The target is the FG-GAP repeat protein from Gemmobacter.

Target sequence: MRLIALLCLLPCAAMAQELTEVTPSAAMATVLPPLLSEPMLFDGARVWQGDLTGDGLPDLLVQGAFSFPEGGNAWVLHHWIFAAQPGGGHLPWRRLDLPGGIETARREGGQLVLRLRSYAPNDPRCCPSRLEEMRFGLR

Starting minibinder sequence: QLSEEEKKEIKELMKKLKKAIERLKKRKKKKSSEFVKFMGSDNAGFSEEDLKKYYNSLEEKLKSQ

The two are predicted to dock like this:
Amino acid sequence: MRLIALLCLLPCAAMAQELTEVTPSAAMATVLPPLLSEPMLFDGARVWQGDLTGDGLPDLLVQGAFSFPEGGNAWVLHHWIFAAQPGGGHLPWRRLDLPGGIETARREGGQLVLRLRSYAPNDPRCCPSRLEEMRFGLR
Amino acid sequence: QLSEEEKKEIKELMKKLKKAIERLKKRKKKKSSEFVKFMGSDNAGFSEEDLKKYYNSLEEKLKSQ
Repeated sequence: MRLIALLCLLPCAAMAQELTEVTPSAAMATVLPPLLSEPMLFDGARVWQGDLTGDGLPDLLVQGAFSFPEGGNAWVLHHWIFAAQPGGGHLPWRRLDLPGGIETARREGGQLVLRLRSYAPNDPRCCPSRLEEMRFGLR
Repeated sequence: QLSEEEKKEIKELMKKLKKAIERLKKRKKKKSSEFVKFMGSDNAGFSEEDLKKYYNSLEEKLKSQ
């Protein structure tokens, strides 16, 4: 009776894995070289860490912020997954086309689940105030 | 032991980093606040200090050749 009750509690907790946000400086050598080759100017990043490829190694979900060379105060976002390599380091793996900035990220089984910041009507350009959820298959 | 192609790539990366550092120096305080709101985090930028450290590490890598 005791062993059966203990086993029933374990499976429910193992299916969702929150990605941990890390400082962009902690991933600088991985993130900067490929992102500085973009035609736009690279202004900063948010980085999340977790197993996205299913190999048990911590991958990186990267949100890069870019601005135009002609000036202006507009930023655009681009998103990538960098896959951890068994011998160390990370390589670009997948580009994501997201309608907004990532607030949180988690893995649920074979899916990446994102809560995204999006604009309400009349939001200023700096300051999206809505949240929406999107899901992506990871395989 | 860097190849000539690898040295060229590092030098090109260093040029891009120097431009990024100069751009960061020109960013005004009010614009930085808007960037934080846009990103949803006050820990989303690379500091001038961090970029300079990375630049210097690449420079040292070239000098050790």

Every structure and binding outcome here comes from prediction, and none has been measured.

The first design makes Phe35Thr and Lys37Phe in the binder's second helix. Phe35 rests on the target's Asp43, Ala65 and Trp75, while Lys37 touches Cys127 and hydrogen-bonds through its backbone to Arg117. Predicted affinity decreases, so the starting sequence remains the baseline. In a shifted pose, Phe37 lies against the target's Gly101, Ile102, Glu103 and Arg117, and Thr35 reaches only Trp75. Threonine is probably too small to replace the ring, though either mutation could be responsible.

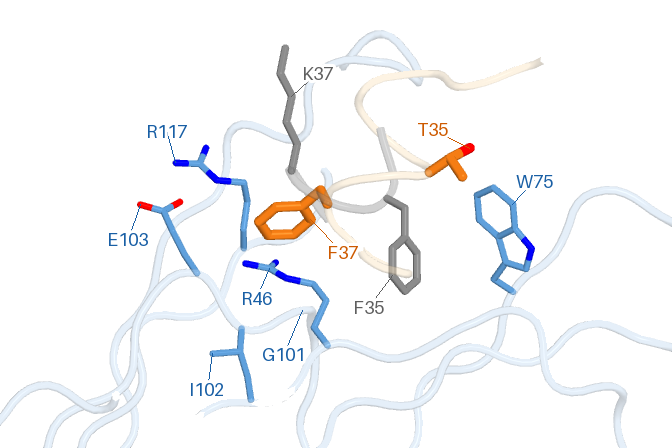
Lys37Phe and Phe35Thr near the target's Trp75 and Arg117, with old side chains gray, new ones orange and target residues blue. Each close-up shows one of several predicted models, with close polar atoms joined by dashes; the text follows the consensus of the predictions, so the two can differ.

Next, Lys37Met replaces the same lysine, and Lys31Phe alters a binder loop residue that only grazes the target around Trp75. The pair underperforms in silico and is dropped. Met37 meets the target's Arg117 and Pro128, but the backbone bond to Arg117 is gone, and Phe31 finds no lasting partner. Added hydrophobic bulk presumably helps little without a surface to cover.

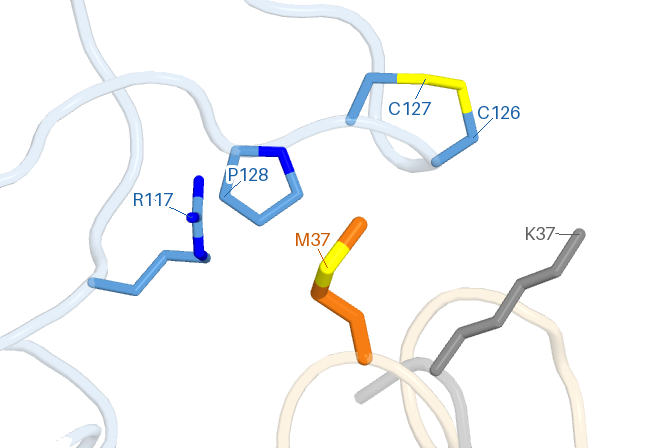
Lys37Met beside the target's Arg117, Cys126, Cys127 and Pro128.

Ser41Asn changes a binder loop residue lying against the target's Arg46, and Asn43Ala a third-helix residue that brushes Thr23, Pro24 and Ala45. Predicted binding is weaker, and neither is kept. Both new side chains lack steady contacts, and the binder's Phe38 loses its backbone bond to the target's Cys126, suggesting that the disturbance spreads.

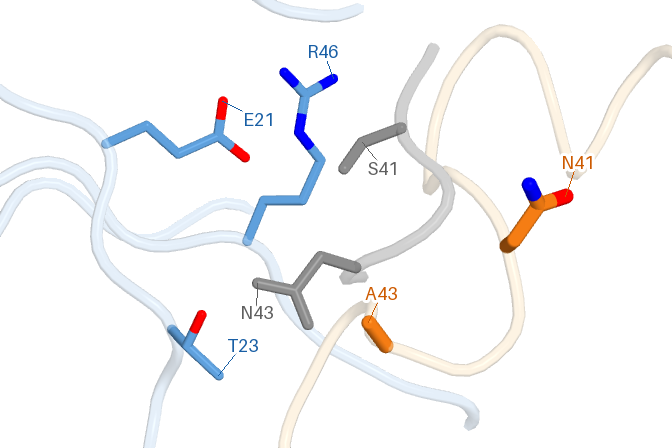
Asn43Ala and Ser41Asn with the target's Glu21, Thr23 and Arg46.

Gly40Asp, in the same loop, comes with Asp50Leu in the third helix. Gly40 skims the target's Arg46 and Arg117, while Asp50 hydrogen-bonds to Ser25 and touches Met28. Predicted affinity is essentially unchanged, and the baseline stays. The pose shifts, with Leu50 against the target's Pro24 and Ser25 and Asp40 hardly engaged. The new packing may just offset the lost hydrogen bond.

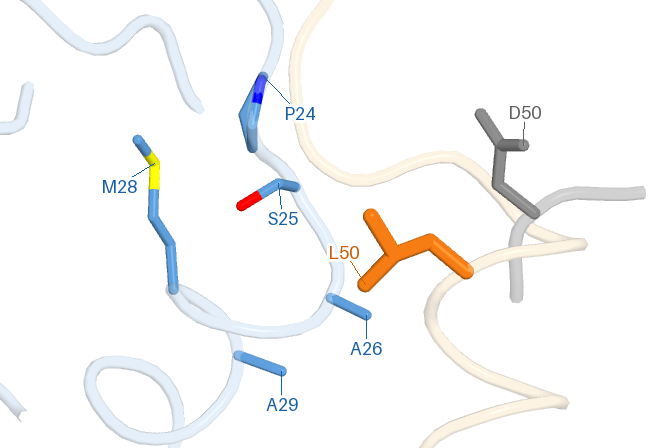
Asp50Leu beside the target's Pro24, Ser25 and Met28.

Asp50Phe replaces that aspartate again, now alongside Asn43Met at the lightly engaged asparagine. The modelled interface improves, and this design becomes the baseline. As the binder repositions, Phe50 spreads over the target's Pro24, Ser25, Ala26, Ala29 and Leu32, while Met43 only brushes Ala45. A broad ring plausibly suits this largely nonpolar patch better than a carboxylate, although its effect cannot be separated from the methionine's.

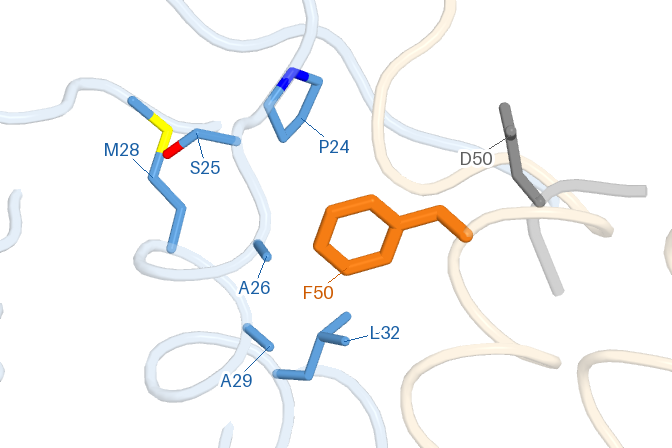
Asp50Phe among the target's Pro24, Ser25, Ala26, Ala29 and Leu32.

In the second helix, Glu34 now rests on the target's Cys126 and Phe35 on Trp75. Glu34Trp with Phe35Val is predicted to destabilize the complex severely, and both are discarded. Trp34 scarcely reaches Cys126, while Val35 still touches Trp75. Like threonine earlier, valine is short and branched, and may be a poor substitute for an aromatic face.

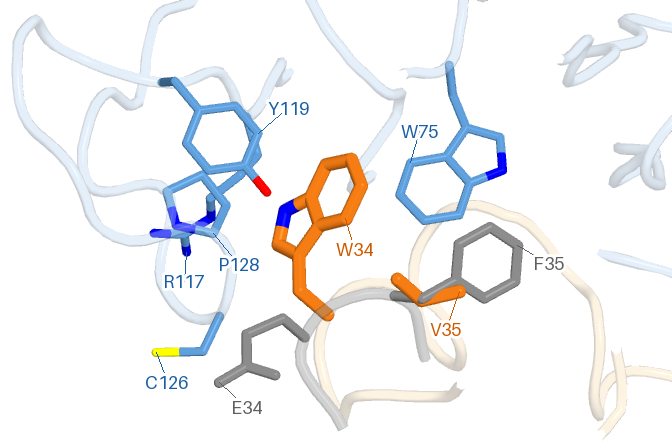
Glu34Trp and Phe35Val near the target's Trp75, Tyr119 and Cys126.

Glu34Gln removes the charge from the same glutamate, and Gly45Thr adds a side chain to a third-helix glycine whose backbone bonds to that of the target's Ala45. Predicted affinity decreases sharply, leaving the baseline in place. Gln34 lies against the target's Trp75 and Arg125, and Thr45 touches Pro24 while bonding to Ala45. These contacts do not explain the drop, though threonine may crowd the close backbone approach.

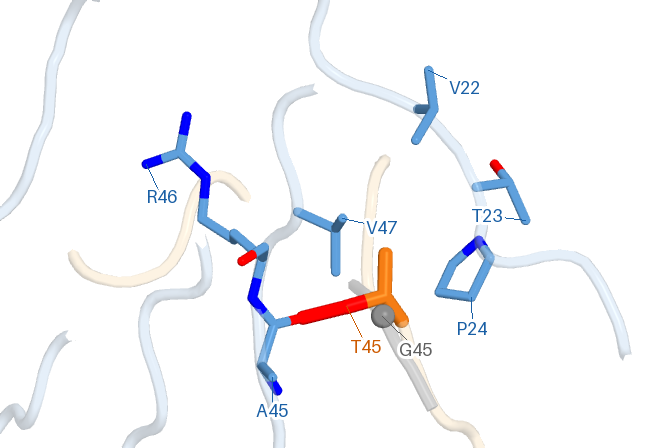
Gly45Thr near the target's Pro24, Ala45 and Arg46.

Another design combines Glu34Ser, at that Cys126 contact, with Arg23Lys in the first helix. Arg23 lies on the target's Leu41, forms a salt bridge with Asp43 and hydrogen-bonds to Ser67. The modelled interface deteriorates greatly, and the pair is rejected. Ser34 still touches Cys126, but Lys23 keeps only Leu41. Positive charge alone seems insufficient, perhaps because lysine lacks the reach and multiple hydrogen-bond donors of arginine.

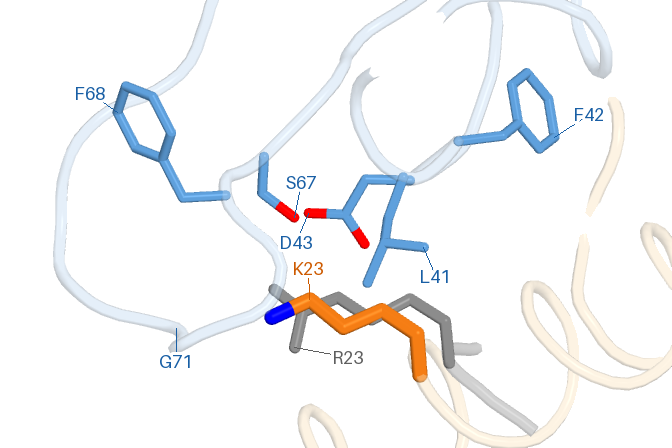
Arg23Lys with the target's Leu41, Asp43 and Ser67.

Leu24Val shortens a first-helix residue that touches the target's Asp43, and Phe50Glu replaces the ring covering Pro24, Ala29 and Leu32. Predicted binding is much weaker, so neither is retained. The pose moves, Val24 loses steady contact, and Glu50 holds only a hydrogen bond to the target's Ser25. This resembles the original aspartate and supports the idea that the patch favors nonpolar coverage.

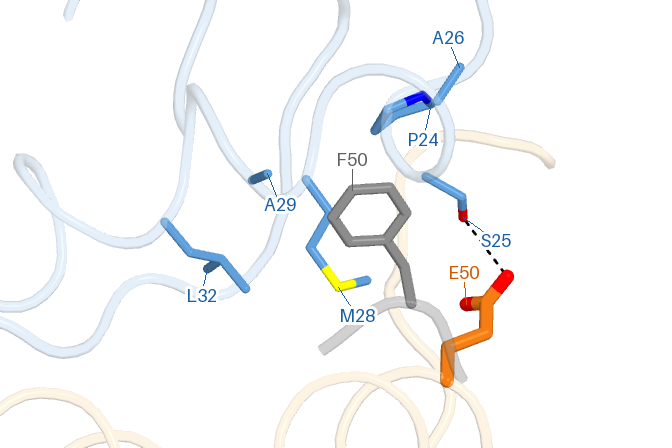
Phe50Glu by the target's Pro24, Ser25, Ala29 and Leu32.

Ser32Asp, in the loop before the second helix, is paired with Lys37Ala. Neither old residue has a persistent target contact in this baseline. The design outperforms it in silico and takes its place. Asp32 now touches the target's Trp75, and Ala37 sits against Cys126. Alanine may allow a closer fit than lysine, methionine or phenylalanine, and both mutations make the binder less positive near the target's Arg125.

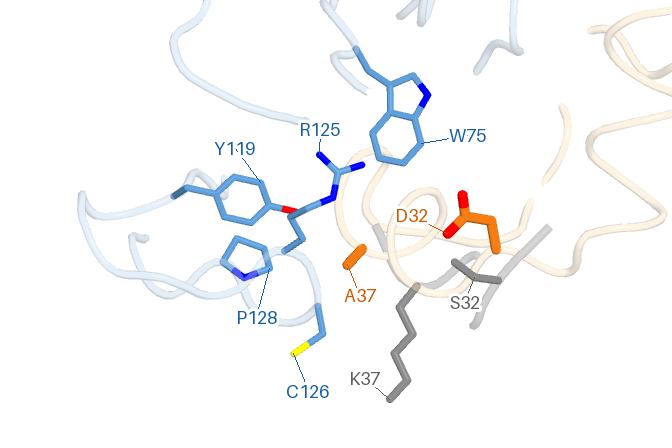
Lys37Ala and Ser32Asp near the target's Trp75, Arg125 and Cys126.

Ser33Pro and Ser47Asn change serines in the second and third helices, neither in steady contact with the target. Predicted affinity holds about level, and the baseline is retained. The replacements make no lasting contacts either, which probably explains the indifference.

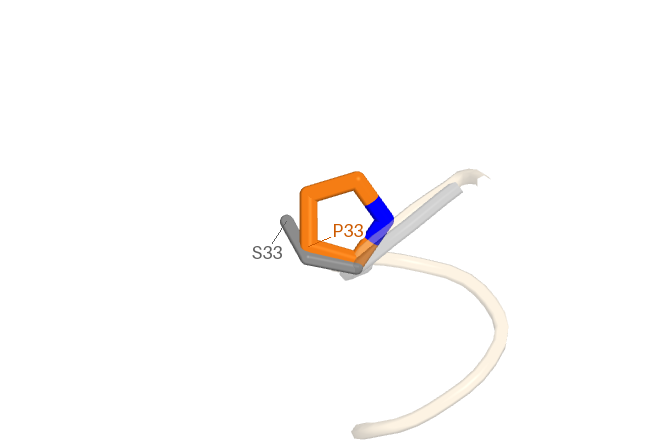
Ser33Pro, with no target residue near enough to be drawn.

The following design carries Leu24Phe and Met43Asn. Leu24 currently touches the target's Phe42 and Asp43, and the binder's Met43 lies along Glu21 and Val22. These mutations are predicted to destabilize the complex and are set aside. Phe24 gains no new partners, while Asn43 trades the methionine's packing for a hydrogen bond to Glu21. Methionine may thus have contributed to the earlier gain, although the larger residue at 24 could also be costly.

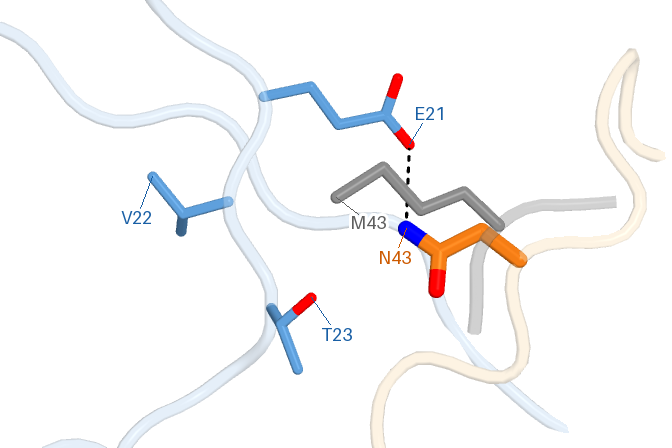
Met43Asn beside the target's Glu21, Val22 and Thr23.

Phe46Glu is then combined with Ser47Asn in the third helix. Phe46 nestles among the target's Pro24, Val31, Leu32, Leu35 and Val47, while Ser47 has no steady partner. Predicted affinity increases, making this the new baseline. Glu46 touches only the target's Thr23, but Asn47 lies against Gly44 and Ala45 and hydrogen-bonds to the Ala45 backbone. The binder's Asp32 also gains a salt bridge to the target's Arg125. Losing hydrophobic packing would usually hurt, but Asn47 made no contact when Phe46 was present, so removing the ring may let the helix settle differently.

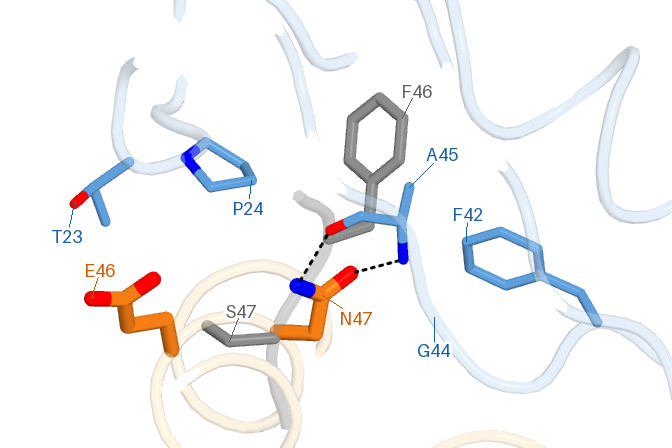
Phe46Glu and Ser47Asn with the target's Thr23, Pro24, Gly44 and Ala45.

Asn47Gln lengthens that asparagine, and Glu34Phe replaces a glutamate that now touches the target's Trp75 and Tyr119 and forms a salt bridge with Arg125. The design underperforms badly in silico and is abandoned. Gln47 preserves the bond to Ala45. Phe34 touches the target's Trp75, Leu77, Tyr119 and Arg125, but the salt bridge is lost and the binder's Phe38 leaves Trp75. The new ring may compete with its neighbor for space.

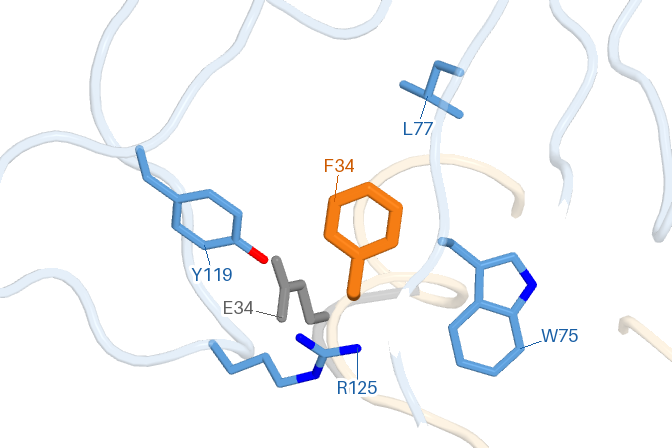
Glu34Phe among the target's Trp75, Leu77, Tyr119 and Arg125.

Arg27Val removes a first-helix salt bridge to the target's Asp43. It accompanies Phe38Tyr in the second helix, where the ring is surrounded by the target's Trp75, Leu77, Gly101, Ser118, Tyr119 and Pro128, and the backbone bonds to Arg46 and Gln63. Predicted binding becomes far weaker, and the baseline stands. Val27 touches Trp75, while Tyr38 loses Trp75, Ser118, Pro128 and the Gln63 bond. The pocket may lack room for a hydroxyl, and the missing salt bridge could matter as much.

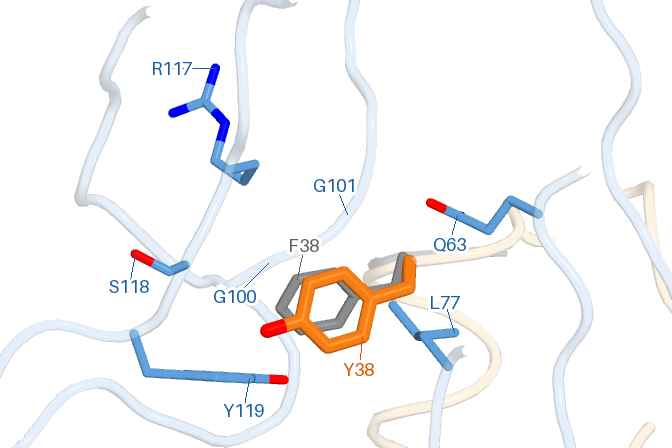
Phe38Tyr near the target's Gln63, Leu77, Gly101 and Tyr119.

Lys16Leu and Arg23Thr both fall in the first helix. Lys16 leans on the target's Leu36, while Arg23 touches Leu41, bonds to the Phe42 backbone and pairs with the charge of Asp43. The modelled interface deteriorates markedly, and neither is adopted. Leu16 keeps the Leu36 contact, but Thr23 merely touches Asp43. As with lysine, losing arginine's polar network is a likely cause.

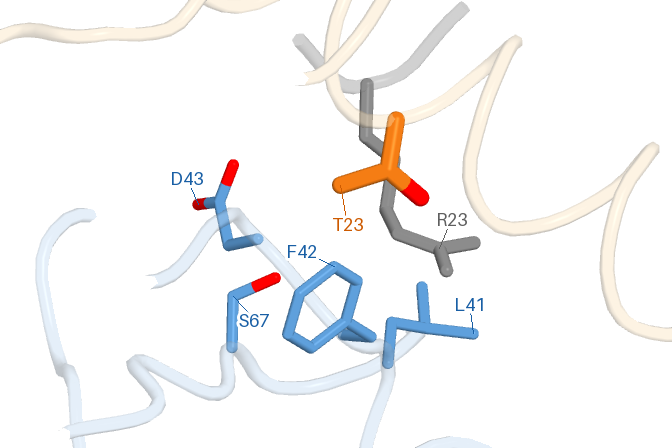
Arg23Thr with the target's Leu41, Phe42 and Asp43.

The best design overall is the baseline reached with Phe46Glu and Ser47Asn, which also carries Ser32Asp, Lys37Ala, Asn43Met and Asp50Phe. Its predicted binding is far stronger than that of the starting minibinder, and its interface is modelled with confidence.

Final sequence: QLSEEEKKEIKELMKKLKKAIERLKKRKKKKDSEFVAFMGSDMAGENEEFLKKYYNSLEEKLKSQ

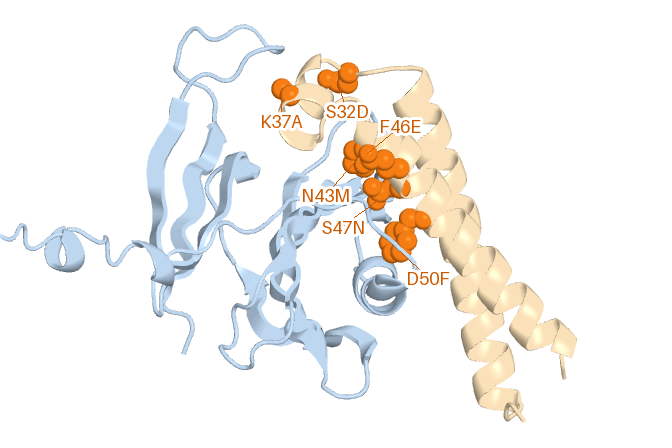
The whole final complex, with the target pale blue, the binder pale orange and the side chains that differ from the start as orange spheres.

Because the mutations came in pairs, individual preferences are inferences. On the binder's first helix, the predictions favor arginines at 23 and 27 facing the target's Asp43, and retain Leu13, Lys16 and Leu17 against its Leu36. In and just before the second helix, they favor acidic residues at 32 and 34 beside the target's Arg125, a small residue at 37, and phenylalanines at 35 and 38 against its Trp75, with the binder's Met39 alongside.

On the third helix, the predictions favor methionine at 43, glutamate at 46 together with asparagine at 47 to reach the target's Ala45 backbone, and phenylalanine at 50, which joins Leu51 and Tyr54 around the target's Leu32. They argue against replacing the binder's Arg23 or Glu34, shrinking Phe35, putting bulk at 37, adding a hydroxyl at 38 or placing an acid at 50.